# Side-chain replacements in a nanobody directed at an M15 family peptidase

A helical protein surface that mixes exposed nonpolar side chains with charges of both signs poses a double problem: a binder must cover the nonpolar groups while leaving each nearby charge with a partner or access to water. The target here, a cysteine peptidase of the peptidase M15 family, presents such a surface to a nanobody (VHH).

Target sequence: MTLGENQEAFMRDVEKLLIYLHINGYYVRGGELERTQAQQEIYYNTGKSKTMQSNHLKRCAIDLHIFKNGVWLQSKQDLQEIGNYWESLNSLNRWGGNFTSFLDTPHFERNC

Starting nanobody: QVQLQESGGGLVQPGGSLRLSCAASGFTGDVFLSSWVRQAPGEGREWVSFILLGNGKTYYADSVKGRFTIARDNVKNTLYLLMDSLKSDDTAVYYCAKYVDDYTRPIQLYWGQGTQVTVSS

Predicted complex (target, then binder):
Amino acid sequence: MTLGENQEAFMRDVEKLLIYLHINGYYVRGGELERTQAQQEIYYNTGKSKTMQSNHLKRCAIDLHIFKNGVWLQSKQDLQEIGNYWESLNSLNRWGGNFTSFLDTPHFERNC
Amino acid sequence: QVQLQESGGGLVQPGGSLRLSCAASGFTGDVFLSSWVRQAPGEGREWVSFILLGNGKTYYADSVKGRFTIARDNVKNTLYLLMDSLKSDDTAVYYCAKYVDDYTRPIQLYWGQGTQVTVSS
């Protein structure tokens, strides 16, 4: 599967996630989608990222800020069901709330 | 040709029960979300319940929790809404709606014709 095909599959899964969220009464604001190489180098050099191989560099990750009843949901517990749905859409999908080395609850990716 | 056909609506007394059915045919992609949506006279559309294909999990609007149950029969390709303890506020046209991904087109939303539910003393 080409990088472009992975990017397109990722965005279709994002569309499914957004449909689920909106029907279920959540409000969503977009965060980072594409991260530039320069920004990734800054994150790596300052300890904010442990890799130079972020899926944000490939446009295969997106940060979503998710709200319900006016409250910004940030905890793993509050977002776990949403993360479980994301991961059920494809075997390559990973939610940052399930990362073992760094908790990143806004992060949704296709690990391609 | 994609078709969704609701049935099972009617007139019932408060406290009564109904079972709505939505027969589906002609789909060539994956139905990833199936739902019931209702519209009362003079109101906007209100989602009632949905089921996710990927994990089978069901969801309900707060106004119907504990009274309504969404279910599906994969053999008959039919979606159900079991409605118990009906109230006058449940009076509406009930629609079956399904989101379909066939991987070759934008995600499609299909609607049925609707079935009238009237709860009246």

Residues are numbered sequentially along each chain, not by an antibody scheme. The site comprises two largely helical stretches of the target, R12 to N24 and E81 to N90. All structures are modelled, and every statement about binding is a prediction drawn from them rather than a measurement. Replacements are always in the binder, and each variant is compared with the parent sequence, the best design up to that point.

## 1. L52F/Y59N/Y99R/P106I

In CDR2, L52 rests against target Y20 and Y85, while Y59 contacts target Y20 and N24 and hydrogen-bonds to E81. In CDR3, Y99 covers target I19 and I23, and P106 grazes target R12.

Together the replacements are expected to hurt binding severely, and no reliable bound model emerges. Placing a charged arginine against two isoleucines is one plausible cause, but its effect cannot be separated from the others.

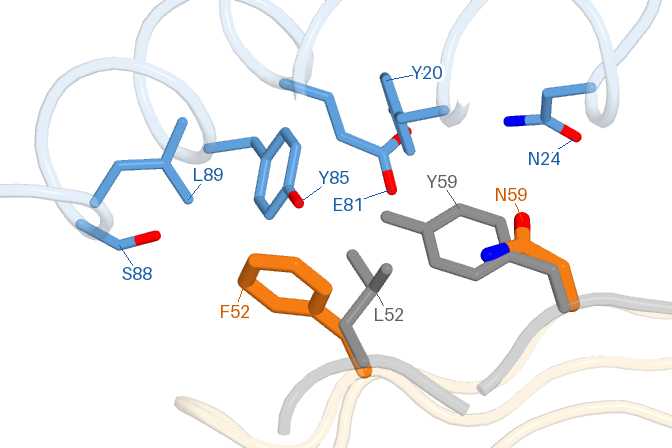
Y59N and L52F are overlaid on the parent pose near target Y20, N24, E81 and Y85, with old side chains gray, new ones orange and target residues blue. In every panel, a dashed line is a polar contact in that particular model; a bond that most other predictions lack is treated as absent in the text.

## 2. I107F

CDR3 residue I107 lies against target E15, K16 and I19. Phenylalanine is expected to hurt greatly here, and the nanobody can no longer be placed with confidence. Both side chains are nonpolar, so the difficulty probably lies in fitting a larger, flat ring into the loop as it stands.

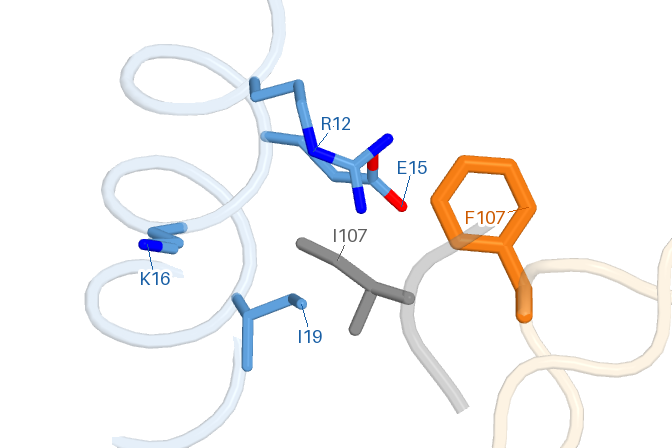
I107F is overlaid on the parent pose beside target R12, E15, K16 and I19.

## 3. Y59T/Y103F

Binder Y59 spans target Y20, N24 and E81, whereas Y103 in CDR3 only brushes target R12 and K16. This pair is expected to hurt badly and leaves the binding geometry uncertain. Position 59 is the likelier cause, because threonine is too short to reproduce the reach of tyrosine, although neither replacement is tested alone.

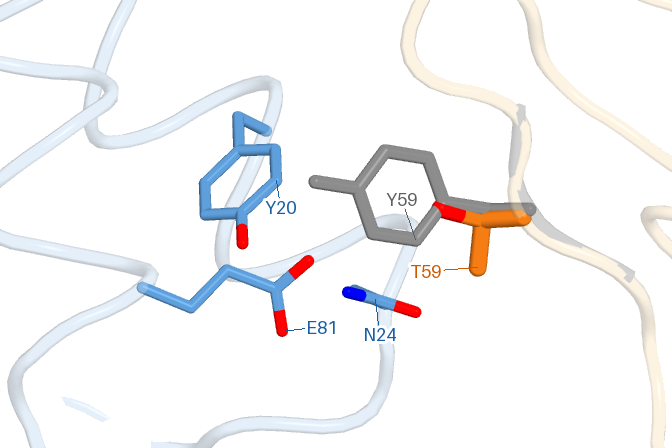
Y59T is superimposed on the parent pose with target Y20, N24 and E81.

## 4. Y103G/T104S/R105A/Q108R

All four positions belong to CDR3. Y103 lightly touches target R12 and K16, the backbone of R105 hydrogen-bonds to target R12, and T104 and Q108 have no persistent partner.

Predicted binding is essentially unchanged, so the parent sequence is retained. Binder G103, S104 and A105 each skim target R12, binder R108 makes no steady contact, and F32 in CDR1 loses its packing against target I19. The tolerance of such different side chains suggests that the original ones contribute little.

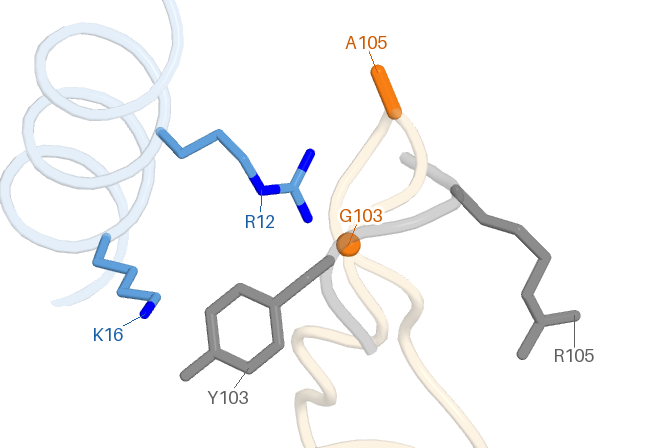
R105A and Y103G are shown with target R12 and K16.

## 5. Y59R/Y103W

The parent's Y59 packs against target Y20, N24 and E81 and hydrogen-bonds to the last, while its Y103 sits at the fringe of target R12 and K16. The variant is expected to hurt binding.

Binder R59 forms a salt bridge with target E81 but lacks the tyrosine's packing, and binder W103 settles against target A9 and R12. One reading is that an exposed ion pair, which competes with water, does not repay the loss of an aromatic ring over target Y20.

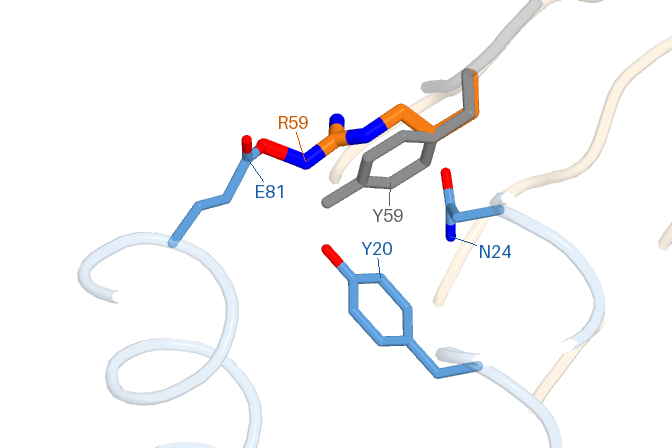
Y59R appears beside target Y20, N24 and E81.

## 6. F32P/L33G/Y59F/R105G

In CDR1, F32 covers target K16 and I19, and L33 meets target I23. Binder Y59 contacts target Y20, N24 and E81, and the binder's R105 backbone bonds to target R12.

These changes are expected to hurt severely, and no dependable complex is obtained. Proline and glycine strip nonpolar surface from CDR1 and may reshape it, while phenylalanine lacks the hydroxyl that engages target E81. Any of these losses could contribute.

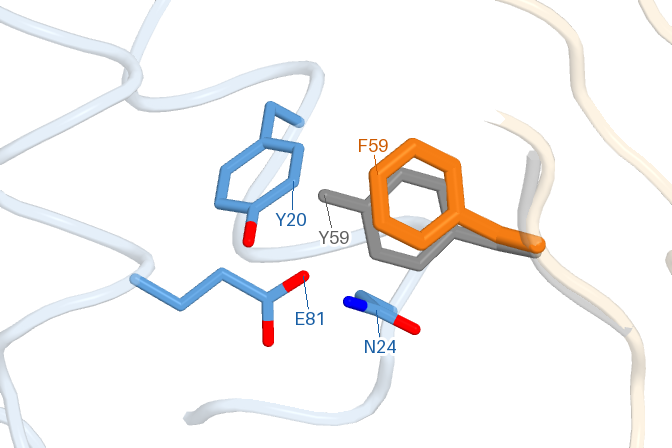
Y59F is placed on the parent pose near target Y20, N24 and E81.

## 7. T104S/Q108R

Neither T104 nor Q108 in CDR3 touches the target consistently. Replacing them is expected neither to help nor to hurt, and the parent sequence stands. The new serine and arginine are likewise unengaged, which probably explains why even an added charge makes little difference.

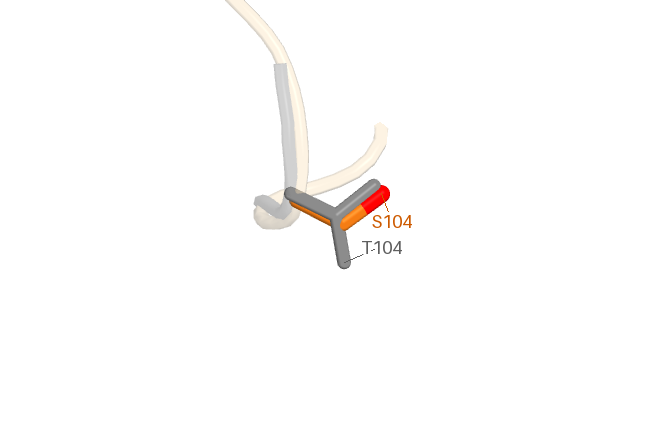
T104S is shown, with no target residue near enough to be drawn.

## 8. F50N

F50 in CDR2 sits against target Y20, I23 and N24. This single replacement is expected to hurt greatly, and the modelling yields no trustworthy arrangement of the two chains. A small polar amide presumably cannot shield the target's tyrosine and isoleucine from water as a phenyl ring does.

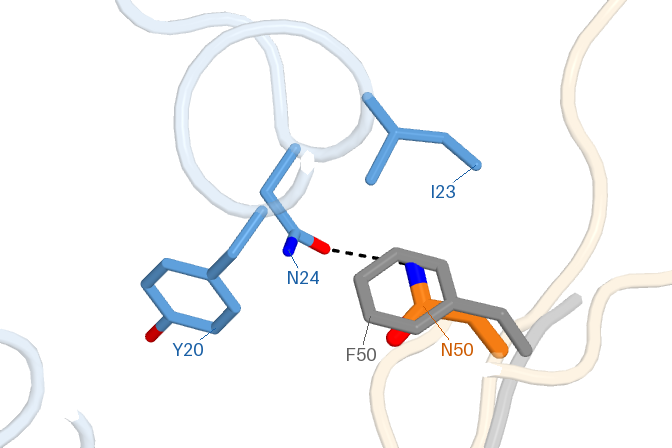
F50N is shown with target Y20, I23 and N24.

## 9. G54R/K57R

In CDR2, G54 has no lasting contact, and K57 forms a salt bridge with target E81. The two arginines are expected to help, and this variant becomes the parent sequence.

Binder R54 now lies along target S88 and L89, while binder R57 preserves the salt bridge. Arginine's long aliphatic stem can rest on a leucine while its charged tip stays hydrated. The wider footprint is a likely source of the gain, although R57 may share the credit.

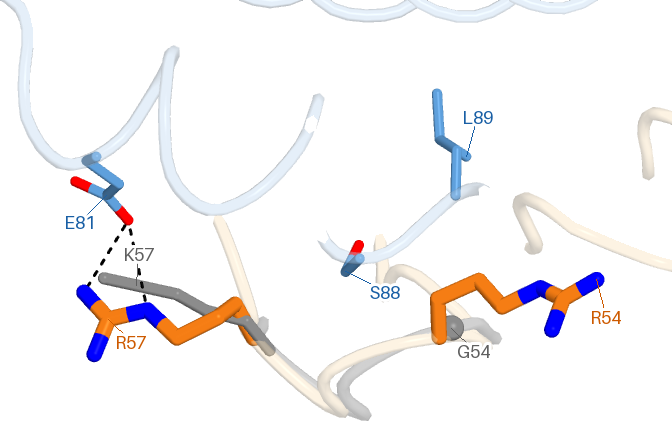
G54R and K57R are shown with target E81, S88 and L89.

## 10. T104A

Binder T104 has no steady partner in the new parent. Alanine is expected to leave binding about where it is and is not adopted. It grazes target R12, and binder F32 loses contact with target I19, but these shifts appear to have little net effect.

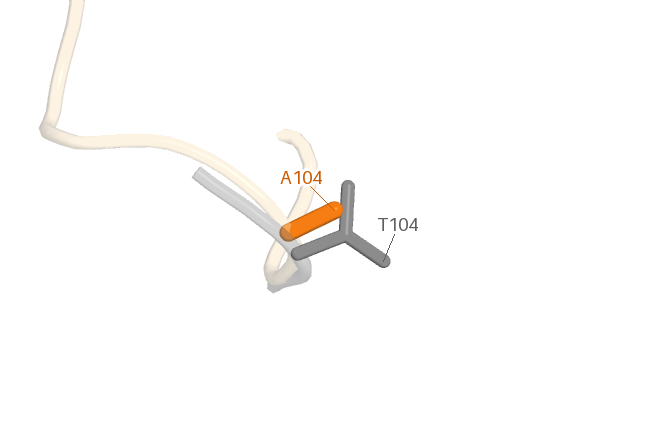
T104A is shown without target residues, none being close enough to draw.

## 11. I107N

In this parent, binder I107 leans on target E15 and K16. Asparagine is expected to hurt severely, with no reliable bound structure to inspect. Glutamate and lysine carry methylene groups beneath their charges, and these probably suit a nonpolar neighbour better than an amide that must shed water.

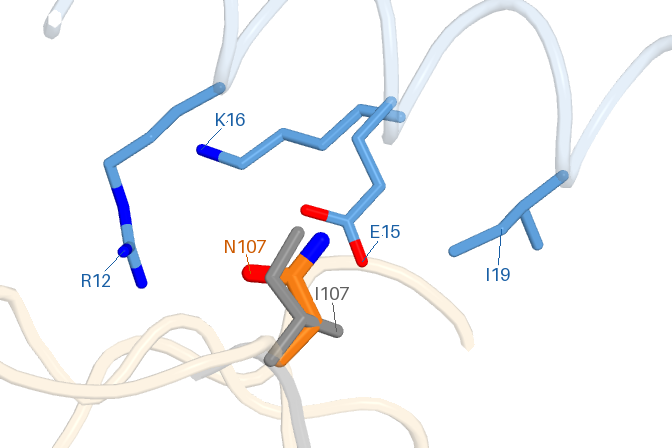
I107N is overlaid on the parent pose with target R12, E15, K16 and I19.

## 12. F32P/L33G/L52I/Y59W

Binder F32 and L33 together cover target K16, I19 and I23, and binder L52 meets target Y20 and Y85. Binder Y59 packs against target Y20, N24 and E81, here hydrogen-bonding to both Y20 and E81.

The combination is expected to hurt badly, and the nanobody's placement becomes uncertain. It shares its CDR1 replacements with variant 6, which casts suspicion on them, but both variants also remove Y59, so the cause remains open.

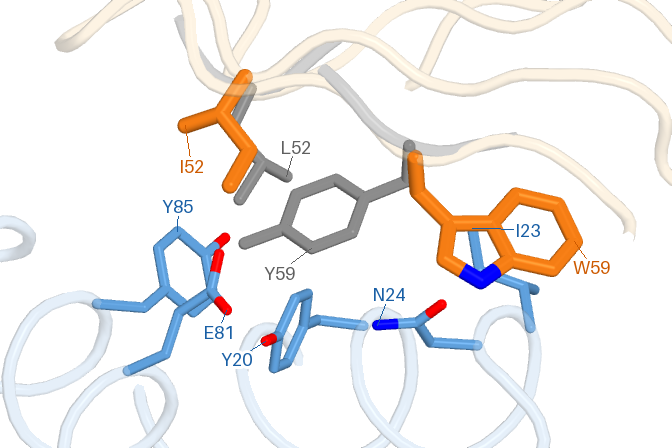
Y59W and L52I are laid onto the parent pose near target Y20, I23, N24, E81 and Y85.

## 13. D30E

D30 in CDR1 makes only glancing contact with target K16. Lengthening it by one methylene is expected to help, and E30 joins R54 and R57 in the parent sequence.

The glutamate still only brushes target K16, while binder Y99 regains the packing against target I23 seen in the starting design. A longer acid might approach the lysine's charge more easily, but the contacts do not clearly explain the gain.

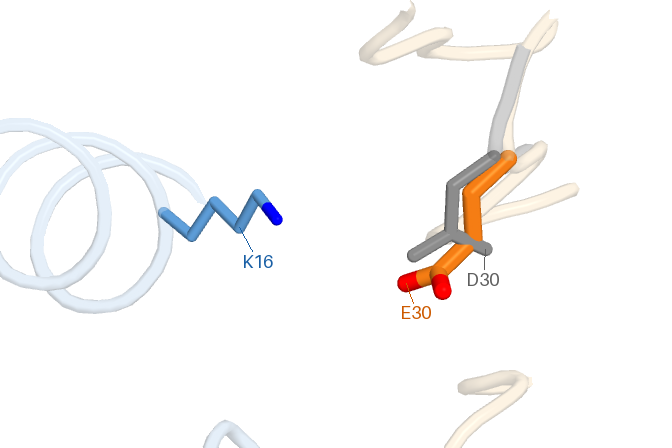
D30E is shown next to target K16.

## 14. T104A/I107F

Binder T104 remains unengaged, and binder I107 now rests on target R12, E15 and K16. Changing both is expected to hurt.

Binder F107 keeps those neighbours and adds target I19, while binder A104 finds no steady partner. Elsewhere in the binder, E30 gains a salt bridge to target K16, R54 loses a hydrogen bond to the backbone of target S88, and D101 stops packing on target R12. Accommodating the ring may shift the nanobody enough to cost more than it adds.

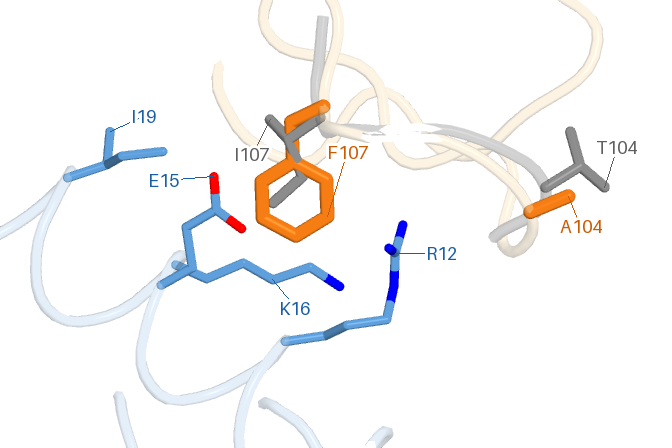
I107F and T104A appear with target R12, E15, K16 and I19.

## 15. L52I/N55L

In CDR2, L52 contacts target Y20 and Y85, and N55 just reaches target Y85 and S88. The pair is expected to hurt binding.

Binder I52 retains both tyrosine contacts and binder L55 packs against target Y85 and S88, but binder R54 loses its own packing on that serine. The new leucine may compete with the arginine, or the β-branched isoleucine may fit less well.

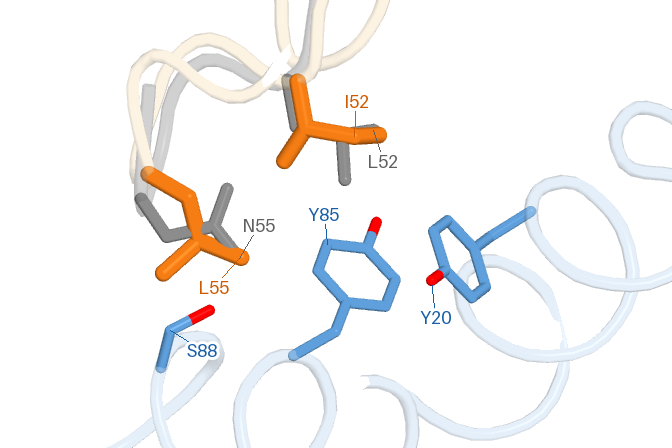
L52I and N55L are shown with target Y20, Y85 and S88.

## 16. L53E/Y103G/T104A/I107F

L53 in CDR2 and T104 in CDR3 lack steady contacts. Binder Y103 hydrogen-bonds to target K16 in this parent, and binder I107 lies against target R12, E15 and K16. The four replacements are expected to help and are all carried forward.

Binder F107 keeps the same packing partners and adds a backbone hydrogen bond to target E15. The backbone of binder A104 bonds to target R12, which binder G103 only grazes, and binder E53 remains unengaged. Meanwhile, binder Y99 loses its packing on target I23, and binder D101 gives up its packing and salt bridge with target R12.

Because I107F is expected to hurt in variants 2 and 14, its effect appears to depend on context. Only L53E and Y103G distinguish this variant from variant 14. Glycine may let CDR3 relax around the ring, but a contribution from E53 cannot be excluded.

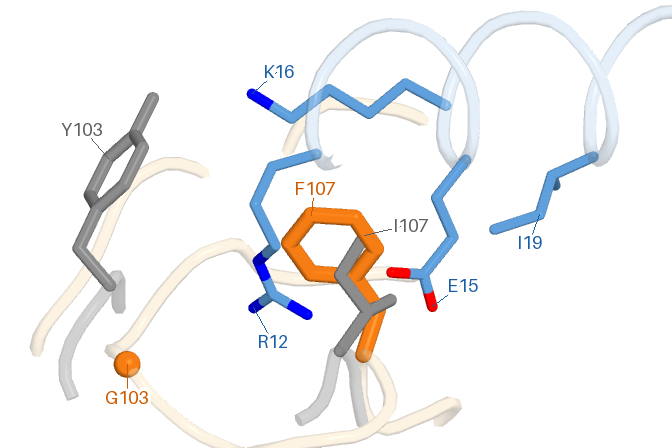
I107F and Y103G are shown with target R12, E15, K16 and I19.

## The final design and what the predictions favor

Variant 16 is the best design overall. It carries D30E/L53E/G54R/K57R/Y103G/T104A/I107F, has a confidently modelled interface, and is predicted to bind far better than the starting nanobody.

Final sequence: QVQLQESGGGLVQPGGSLRLSCAASGFTGEVFLSSWVRQAPGEGREWVSFILERNGRTYYADSVKGRFTIARDNVKNTLYLLMDSLKSDDTAVYYCAKYVDDGARPFQLYWGQGTQVTVSS

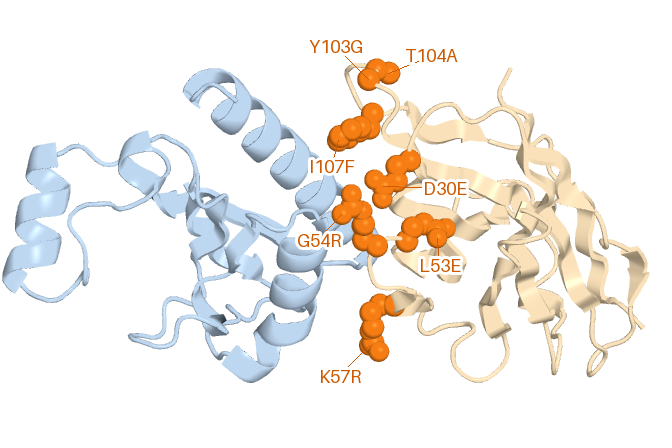
The final complex is shown with the target in pale blue, the binder in pale orange and the side chains that differ from the start as orange spheres.

The predictions favor aromatic and aliphatic cover over target I19, Y20, I23 and Y85, supplied by binder F32, L33, F50, L52, Y99 and framework W47. The evidence is most direct for F50. Tyrosine is favored at binder position 59, where it combines packing with hydrogen bonds to target Y20 and E81. Every variant lacking it fares worse, although each carries other changes too.

Around this core, the models prefer long charged side chains on the binder: arginines at 54 and 57, facing target S88 and L89 and target E81 respectively, and glutamate at 30, while D101 pairs with target K16. Binder position 107 calls for a nonpolar group against the stems of target R12, E15 and K16. Isoleucine serves, and phenylalanine is favored only in the company of E53, G103 and A104. Binder positions 103 to 105 tolerate small residues, and 108 accepts arginine.

The predictions argue against small polar residues at binder positions 50 and 107, against combinations that strip CDR1 or replace L52 or Y59, and against added bulk that wins a local contact while disturbing established ones.